User: Which surface of Migration and invasion enhancer 1, from Thripinae, does this 91-residue minibinder cover?

Target: MEGVPPELNIHVQYCTPCGGKRAFDRMAAAIQENVPTAKVTGEEDYRSGAFEVTINGKNVHSRLQTFMYPDVNDTVQAVKSISLGGPIPNSLQRSIFDCILS

Starting binder: NLYPLFKDGNYRMERVLKLMLFRQKGRDYYVLVLEMKSEKSGDFMMVHGVFDLNYNFVALIDADTQEAFKTSDAQREALRRILIEEIRKRQ

In silico complex, binder last:
């Protein structure tokens, strides 16, 4: 019973004119490389600034509300934890600095 | 229109969308979320004005790409004045 891995679906709604498709592709590739059993899907969102992430139907990130993308590396770690039976977090870690500061 | 940060013309600050205190990688920042409008095209752009807790400028970031803009002394001083004003409004 407890040996069955949880189904893990990550869905992203993103604003294409904002560059959200590129952000989605980067995050999806990182998740799939590190957690190959996770299913990552995306769709275009008409709302300007959108990057809205759900995991198994739970809203875990809103760029519309936070004005920030989720941190890709921390998101991969969260997804990995969930794949091993951990709880889905209430929110993903946010990032304003990709690799630029200092 | 003190912020000619893109190819298609000078951007002017349209409004402050939010002021937040934000921690990343063990450091605290003030973050101004600004809506900028092109005087040429009317297009909007969201940027993050980032400062340390002593009001020193750290970076002006394109909120879509997370890449930093190059900034002039005049631009940095104008952004710092906006930050201080926004902080004072909330006290």
């Amino acid at each position: 019973m407890e040996g069955v891995p949880p189904e893990l679906n990550i869905h992203v709604q993103y604003c294409t004119p904002c560059g959200g498709k590129r952000a989605f592709d980067r995050m999806a590739a990182a998740i799939q490389e590190n957690v190959p059993t996770a299913k990552v899907t995306g769709e275009e969102d008409y709302r300007s600034g959108a990057f809205e992430v759900t995991i198994n139907g739970k809203n875990v990130h809103s760029r519309l509300q936070t004005f920030m993308y989720p941190d890709v590396n921390d998101t991969v770690q969260a997804v990995k934890s969930i794949s091993l039976g951990g709880p889905i977090p209430n929110s993903l870690q946010r990032s304003i600095f990709d690799c630029i500061l200092s | 229109n003190l912020y000619p940060l893109f190819k298609d013309g000078n951007y002017r600050m349209e409004r402050v969308l939010k002021l937040m205190l934000f921690r990343q990688k063990g450091r605290d920042y003030y973050v101004l979320v600004l809506e900028m409008k092109s005087e040429k095209s009317g297009d909007f752009m969201m940027v993050h004005g980032v400062f340390d807790l002593n009001y020193n400028f750290v970076a002006l970031i394109d909120a879509d790409t997370q890449e930093a803009f190059k900034t002039s002394d005049a631009q940095r001083e104008a952004l710092r004045r906006i930050l201080i004003e926004e902080i004072r409004k909330r006290q």

Advisor: It mainly covers two loop stretches of the target, one bearing F67, M68 and Y69, the other running from R94 to D98. The binder lays its strands against their hydrophobic side chains, while its loop residue D64 forms a salt bridge with target R63. The structures and binding effects described here are plausible, but all are computed rather than measured.

User: Each trial alters the best binder so far, the parent sequence. What do K18->N, F22->R and E67->Q do?

Advisor: Computed binding goes down sharply. In the parent's first strand, K18 rests on target F67 and F22 on target M68, R94 and I96, while binder E67 has no lasting contact. The variant cannot be placed reliably on the target. A charge in that largely hydrophobic patch may be responsible, but the swaps are not separated.

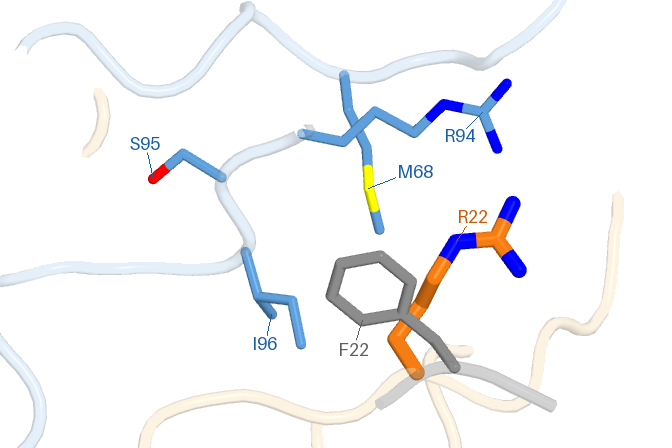
F22->R beside target M68, R94, S95 and I96, with the old side chain gray, the new one orange and target residues blue. Throughout, dashed lines are the polar contacts of just the one model drawn; a bond that most other predictions lack is treated as absent in the text.

User: And F22->V alone?

Advisor: It is superior by the score and becomes the parent sequence. Valine still meets target M68, R94 and I96. Nearby, binder Q24 gains a hydrogen bond to target D71 and contact with I96, and binder K25 reaches target C99. The smaller side chain may let the strand settle more comfortably.

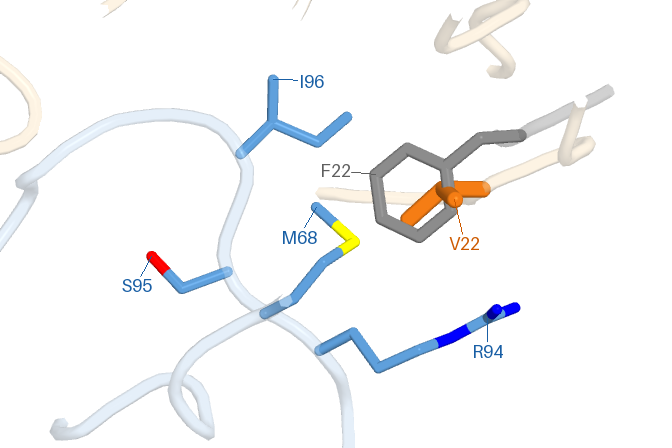
F22->V with target M68, R94, S95 and I96.

User: What about L17->Y, Y29->F and V33->A?

Advisor: Together they are expected to reduce affinity greatly. Binder positions 17 and 33, on neighboring strands, go from lying against target F67 to grazing it, while F29 keeps tyrosine's contacts with target I96 and F97. Looser packing around F67 is a possible cause, though no single swap can be blamed.

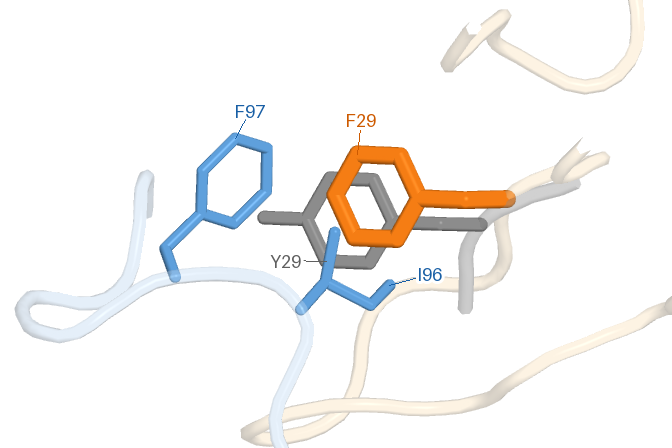
Y29->F beside target I96 and F97.

User: How does the loop swap A63->V fare?

Advisor: It is far inferior by the score. The alanine's backbone hydrogen-bonds to target R63, and with valine no dependable binding arrangement emerges. A branched side chain may crowd this spot or distort the loop.

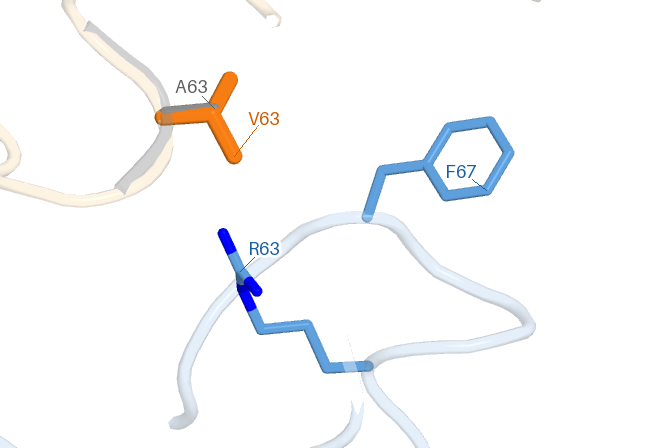
A63->V near target R63 and F67.

User: What happens with V22->Y?

Advisor: Computed binding falls steeply. Tyrosine keeps valine's partners and adds hydrogen bonds to target Q93 and the R94 backbone. However, binder Q24 loses its bonds to target D71 and the F97 backbone. The large ring seems to gain its contacts at its neighbor's expense.

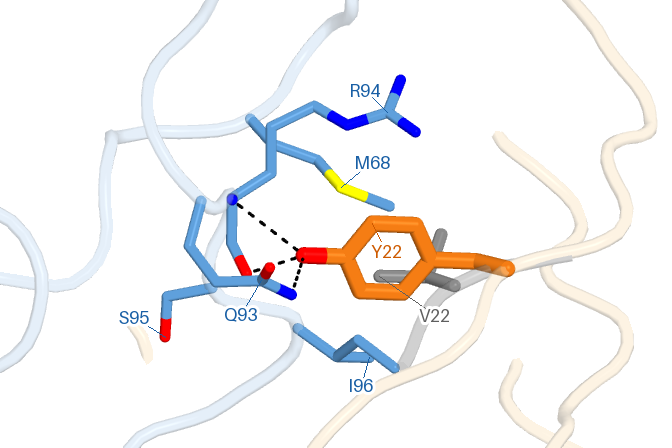
V22->Y among target M68, Q93, R94, S95 and I96.

User: And R23->Q, Q24->N and V31->S?

Advisor: This trial is expected to reduce affinity substantially. Binder Q24 hydrogen-bonds to target D71 and the backbone of I96 and F97, whereas the shorter asparagine only leans on target L101. Serine gives up valine's contact with target I96, binder position 23 loses its faint contacts, and the binder shifts. Any of these losses could contribute.

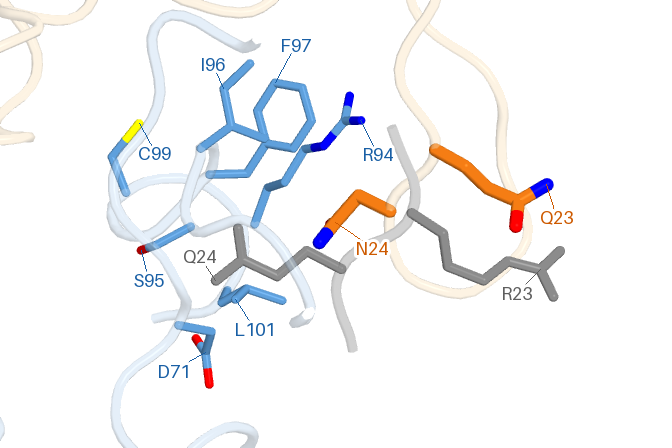
Q24->N and R23->Q with target D71, R94, I96, F97 and L101.

User: What does M46->Q do in the third strand?

Advisor: Computed binding goes up, and the swap joins V22 in the parent sequence. Methionine lies against target F67, which glutamine only brushes. Elsewhere, binder Q66 gains contact with target Y69, and binder K18 loses a bond to the target's Q65 backbone. These contacts do not clearly explain the gain.

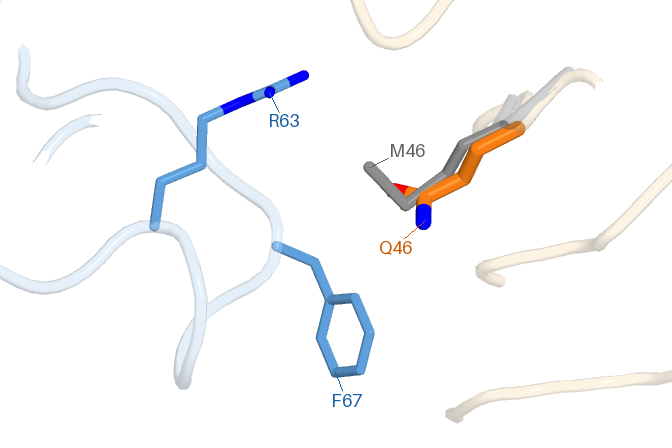
M46->Q near target R63 and F67.

User: What about L21->P, R23->S and Q46->M?

Advisor: The set is inferior by the score. Binder positions 21 and 23 skim target R94 before and after. Methionine returns to target F67, while binder D64 and Q66 lose their contacts with target Y69. Proline, lacking a backbone NH, may also unsettle the first strand.

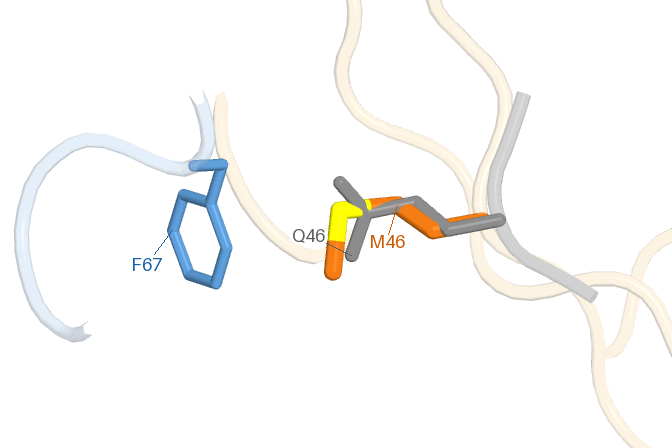
Q46->M beside target F67.

User: And L21->M, Q24->N and Q46->M?

Advisor: Computed binding drops a long way. Binder M21 has no stable partner, and M46 again meets target F67. N24 still touches target I96 but loses the backbone bonds to I96 and F97. Both asparagine trials lose these bonds, suggesting that glutamine's extra reach matters, although neither isolates the swap.

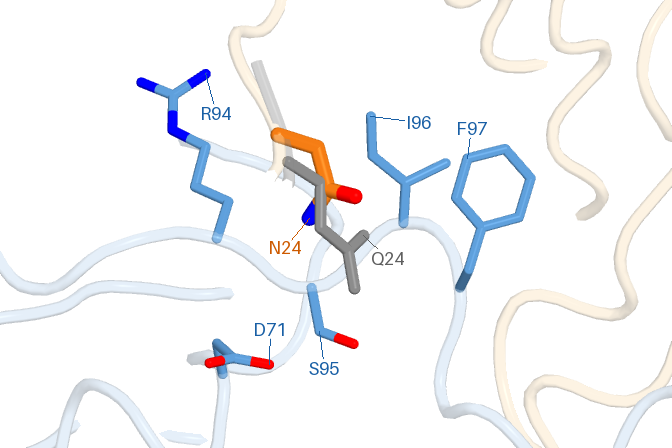
Q24->N with target D71, R94, S95, I96 and F97.

User: How does H48->Y fare?

Advisor: It is about level by the score, so the parent sequence stays. At this third-strand position, tyrosine keeps histidine's hydrogen bond to the target's F67 backbone and adds packing against M68 and I96. Binder I61 loses touch with target I96, which may offset the addition.

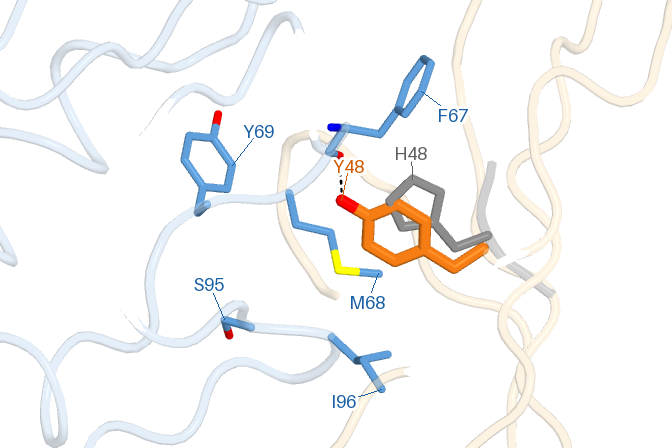
H48->Y among target F67, M68, Y69, S95 and I96.

User: What about L21->Q?

Advisor: Predicted affinity is essentially unchanged, and the swap is not kept. Either side chain only grazes target R94, so the interface probably depends little on its polarity.

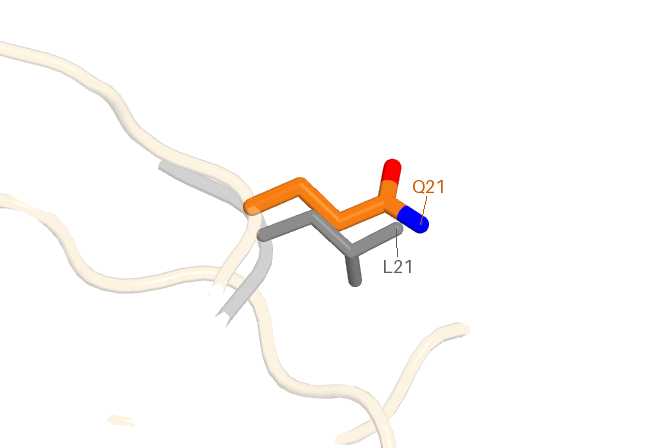
L21->Q, with no target residue close enough to draw.

User: What comes of V22->H, Q24->E and V47->G?

Advisor: Computed binding holds roughly steady, leaving the parent sequence in place. Histidine retains valine's partners, and binder position 47 makes no lasting contact either way. Glutamate, as long as glutamine, preserves the bonds to the target's I96 and F97 backbone and adds one to S95. That may compensate for bringing a negative charge near target D71.

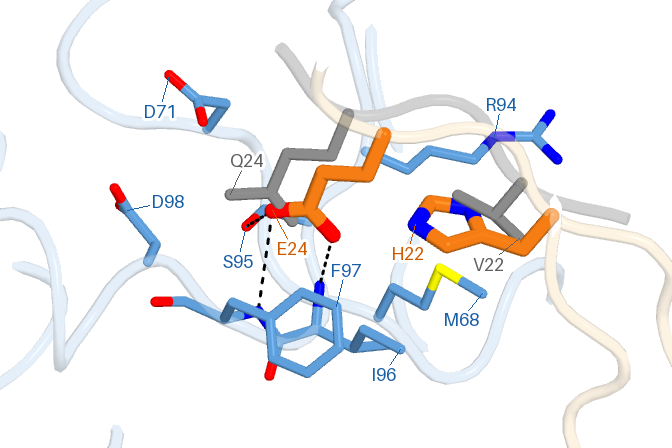
Q24->E and V22->H with target M68, D71, R94, S95, I96 and F97.

User: And Q24->R?

Advisor: It is expected to reduce affinity sharply. Arginine forms salt bridges with target D71 and D74 but abandons the backbone bonds to I96 and F97. Binder V31 and I61 also come away from target I96. Pairing charges apparently cannot replace a close hold on this loop.

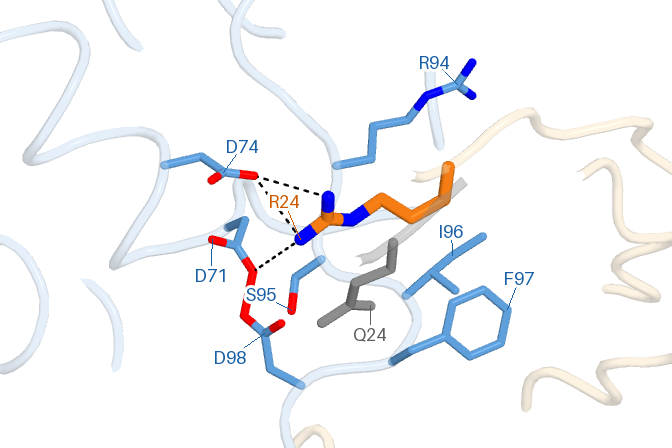
Q24->R with target D71, D74, I96 and F97.

User: What does V33->A do alone?

Advisor: By the score it is about equal, and valine stays. Alanine loses contact with target F67, but binder Q46 now settles against that ring, perhaps compensating. This hints that the earlier loss involving V33->A owes more to its companion swaps or their combination, though the parent sequence differs.

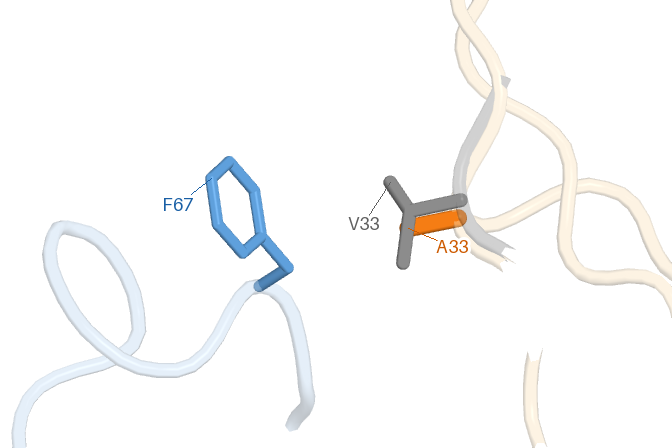
V33->A beside target F67.

User: What about R23->E, F44->L and I61->K?

Advisor: That combination is much inferior by the score. In the fourth strand, I61 packs against target I96 and F97, while lysine offers just a hydrogen bond to the I96 backbone. Binder positions 23 and 44 have little or no contact, so lost hydrophobic packing is a reasonable but unproven explanation.

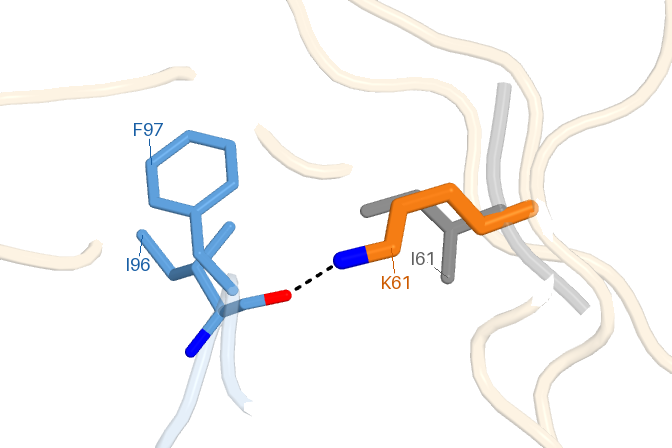
I61->K beside target I96 and F97.

User: And K18->Q, Q46->M and H48->Y?

Advisor: These are expected to enhance affinity, and all three enter the parent sequence. Q18 keeps lysine's contact with target F67, and M46 restores fuller packing there. Y48 retains the bond to that residue's backbone while lying against target F67, M68 and I96. Since tyrosine alone is neutral and glutamine earlier outranks methionine at 46, the gain may come from Q18 or from the three fitting together.

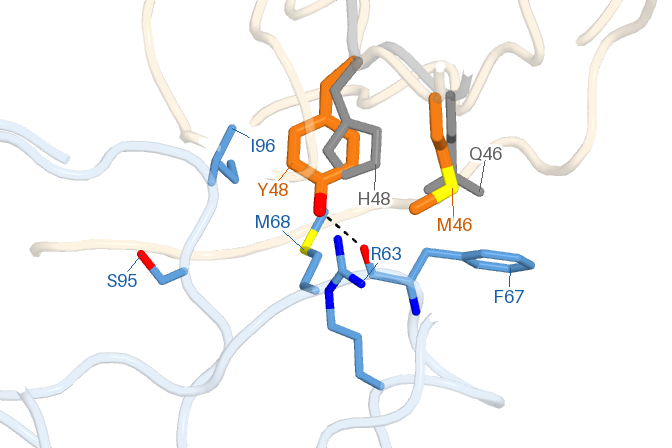
H48->Y and Q46->M with target R63, F67, M68, S95 and I96.

User: How does E67->K fare?

Advisor: Computed binding hardly moves, so glutamate remains. This binder loop position has no persistent target contact with either charge, which probably explains the indifference.

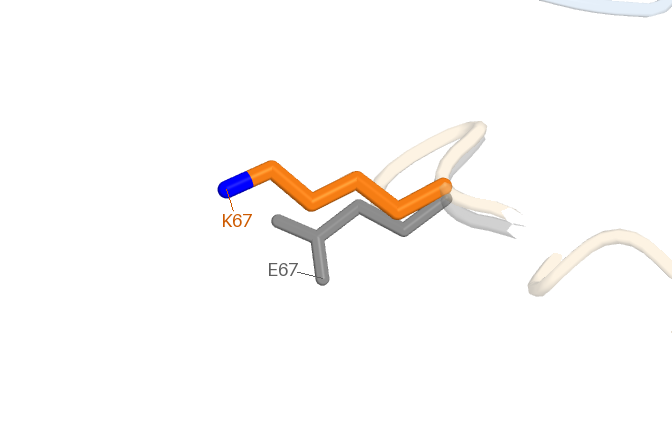
E67->K, with no target residue near enough to show.

User: And R88->K?

Advisor: No real change in affinity is expected, and the swap is not carried forward. It keeps a positive charge on the binder's helix, where neither side chain engages the target. Binder M20 trades contact with target F67 for R94, to no evident effect.

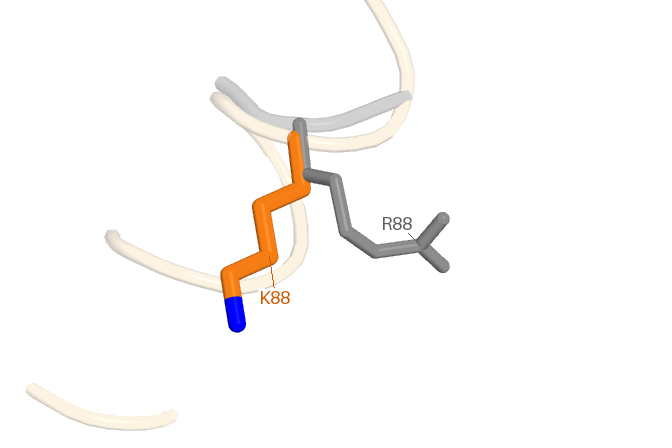
R88->K, with no target residue within drawing range.

User: Which design is best overall, and what does this target want from a binder?

Advisor: The best carries K18->Q, F22->V and H48->Y, with position 46 back at methionine, and is far superior to the start by the score.

Final binder: NLYPLFKDGNYRMERVLQLMLVRQKGRDYYVLVLEMKSEKSGDFMMVYGVFDLNYNFVALIDADTQEAFKTSDAQREALRRILIEEIRKRQ

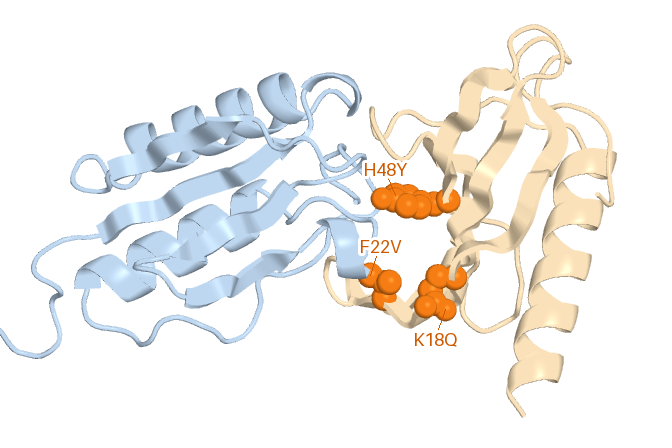
The final complex, with the target pale blue, the binder pale orange and side chains that differ from the start as orange spheres.

The predictions favor a largely hydrophobic sheet over the target's two loops. Binder L17, Q18, M20, V33, M46 and Y48 surround target F67, with Y48 also bonding to its backbone, though positions 33 and 46 allow some variation. Binder Y29, V31, V50, V58 and I61 cover target I96 and F97, where nonpolar or aromatic side chains appear suitable.

They also favor a compact valine at binder position 22 and a side chain of glutamine's length at 24 that can hydrogen-bond to the target's I96 and F97 backbone. In the binder's loop, small A63 and acidic D64 hold target R63, while Q66 bonds to target S95 and I96.

The swaps to avoid, by these predictions, are a large ring such as tyrosine at 22, arginine at 24 and valine at 63. Arginine at 22, asparagine at 24, serine at 31 and lysine at 61 are suspect too, though seen only in combinations. Extra hydrogen bonds or salt bridges are not expected to help when they cost position 24 its hold on the target's backbone.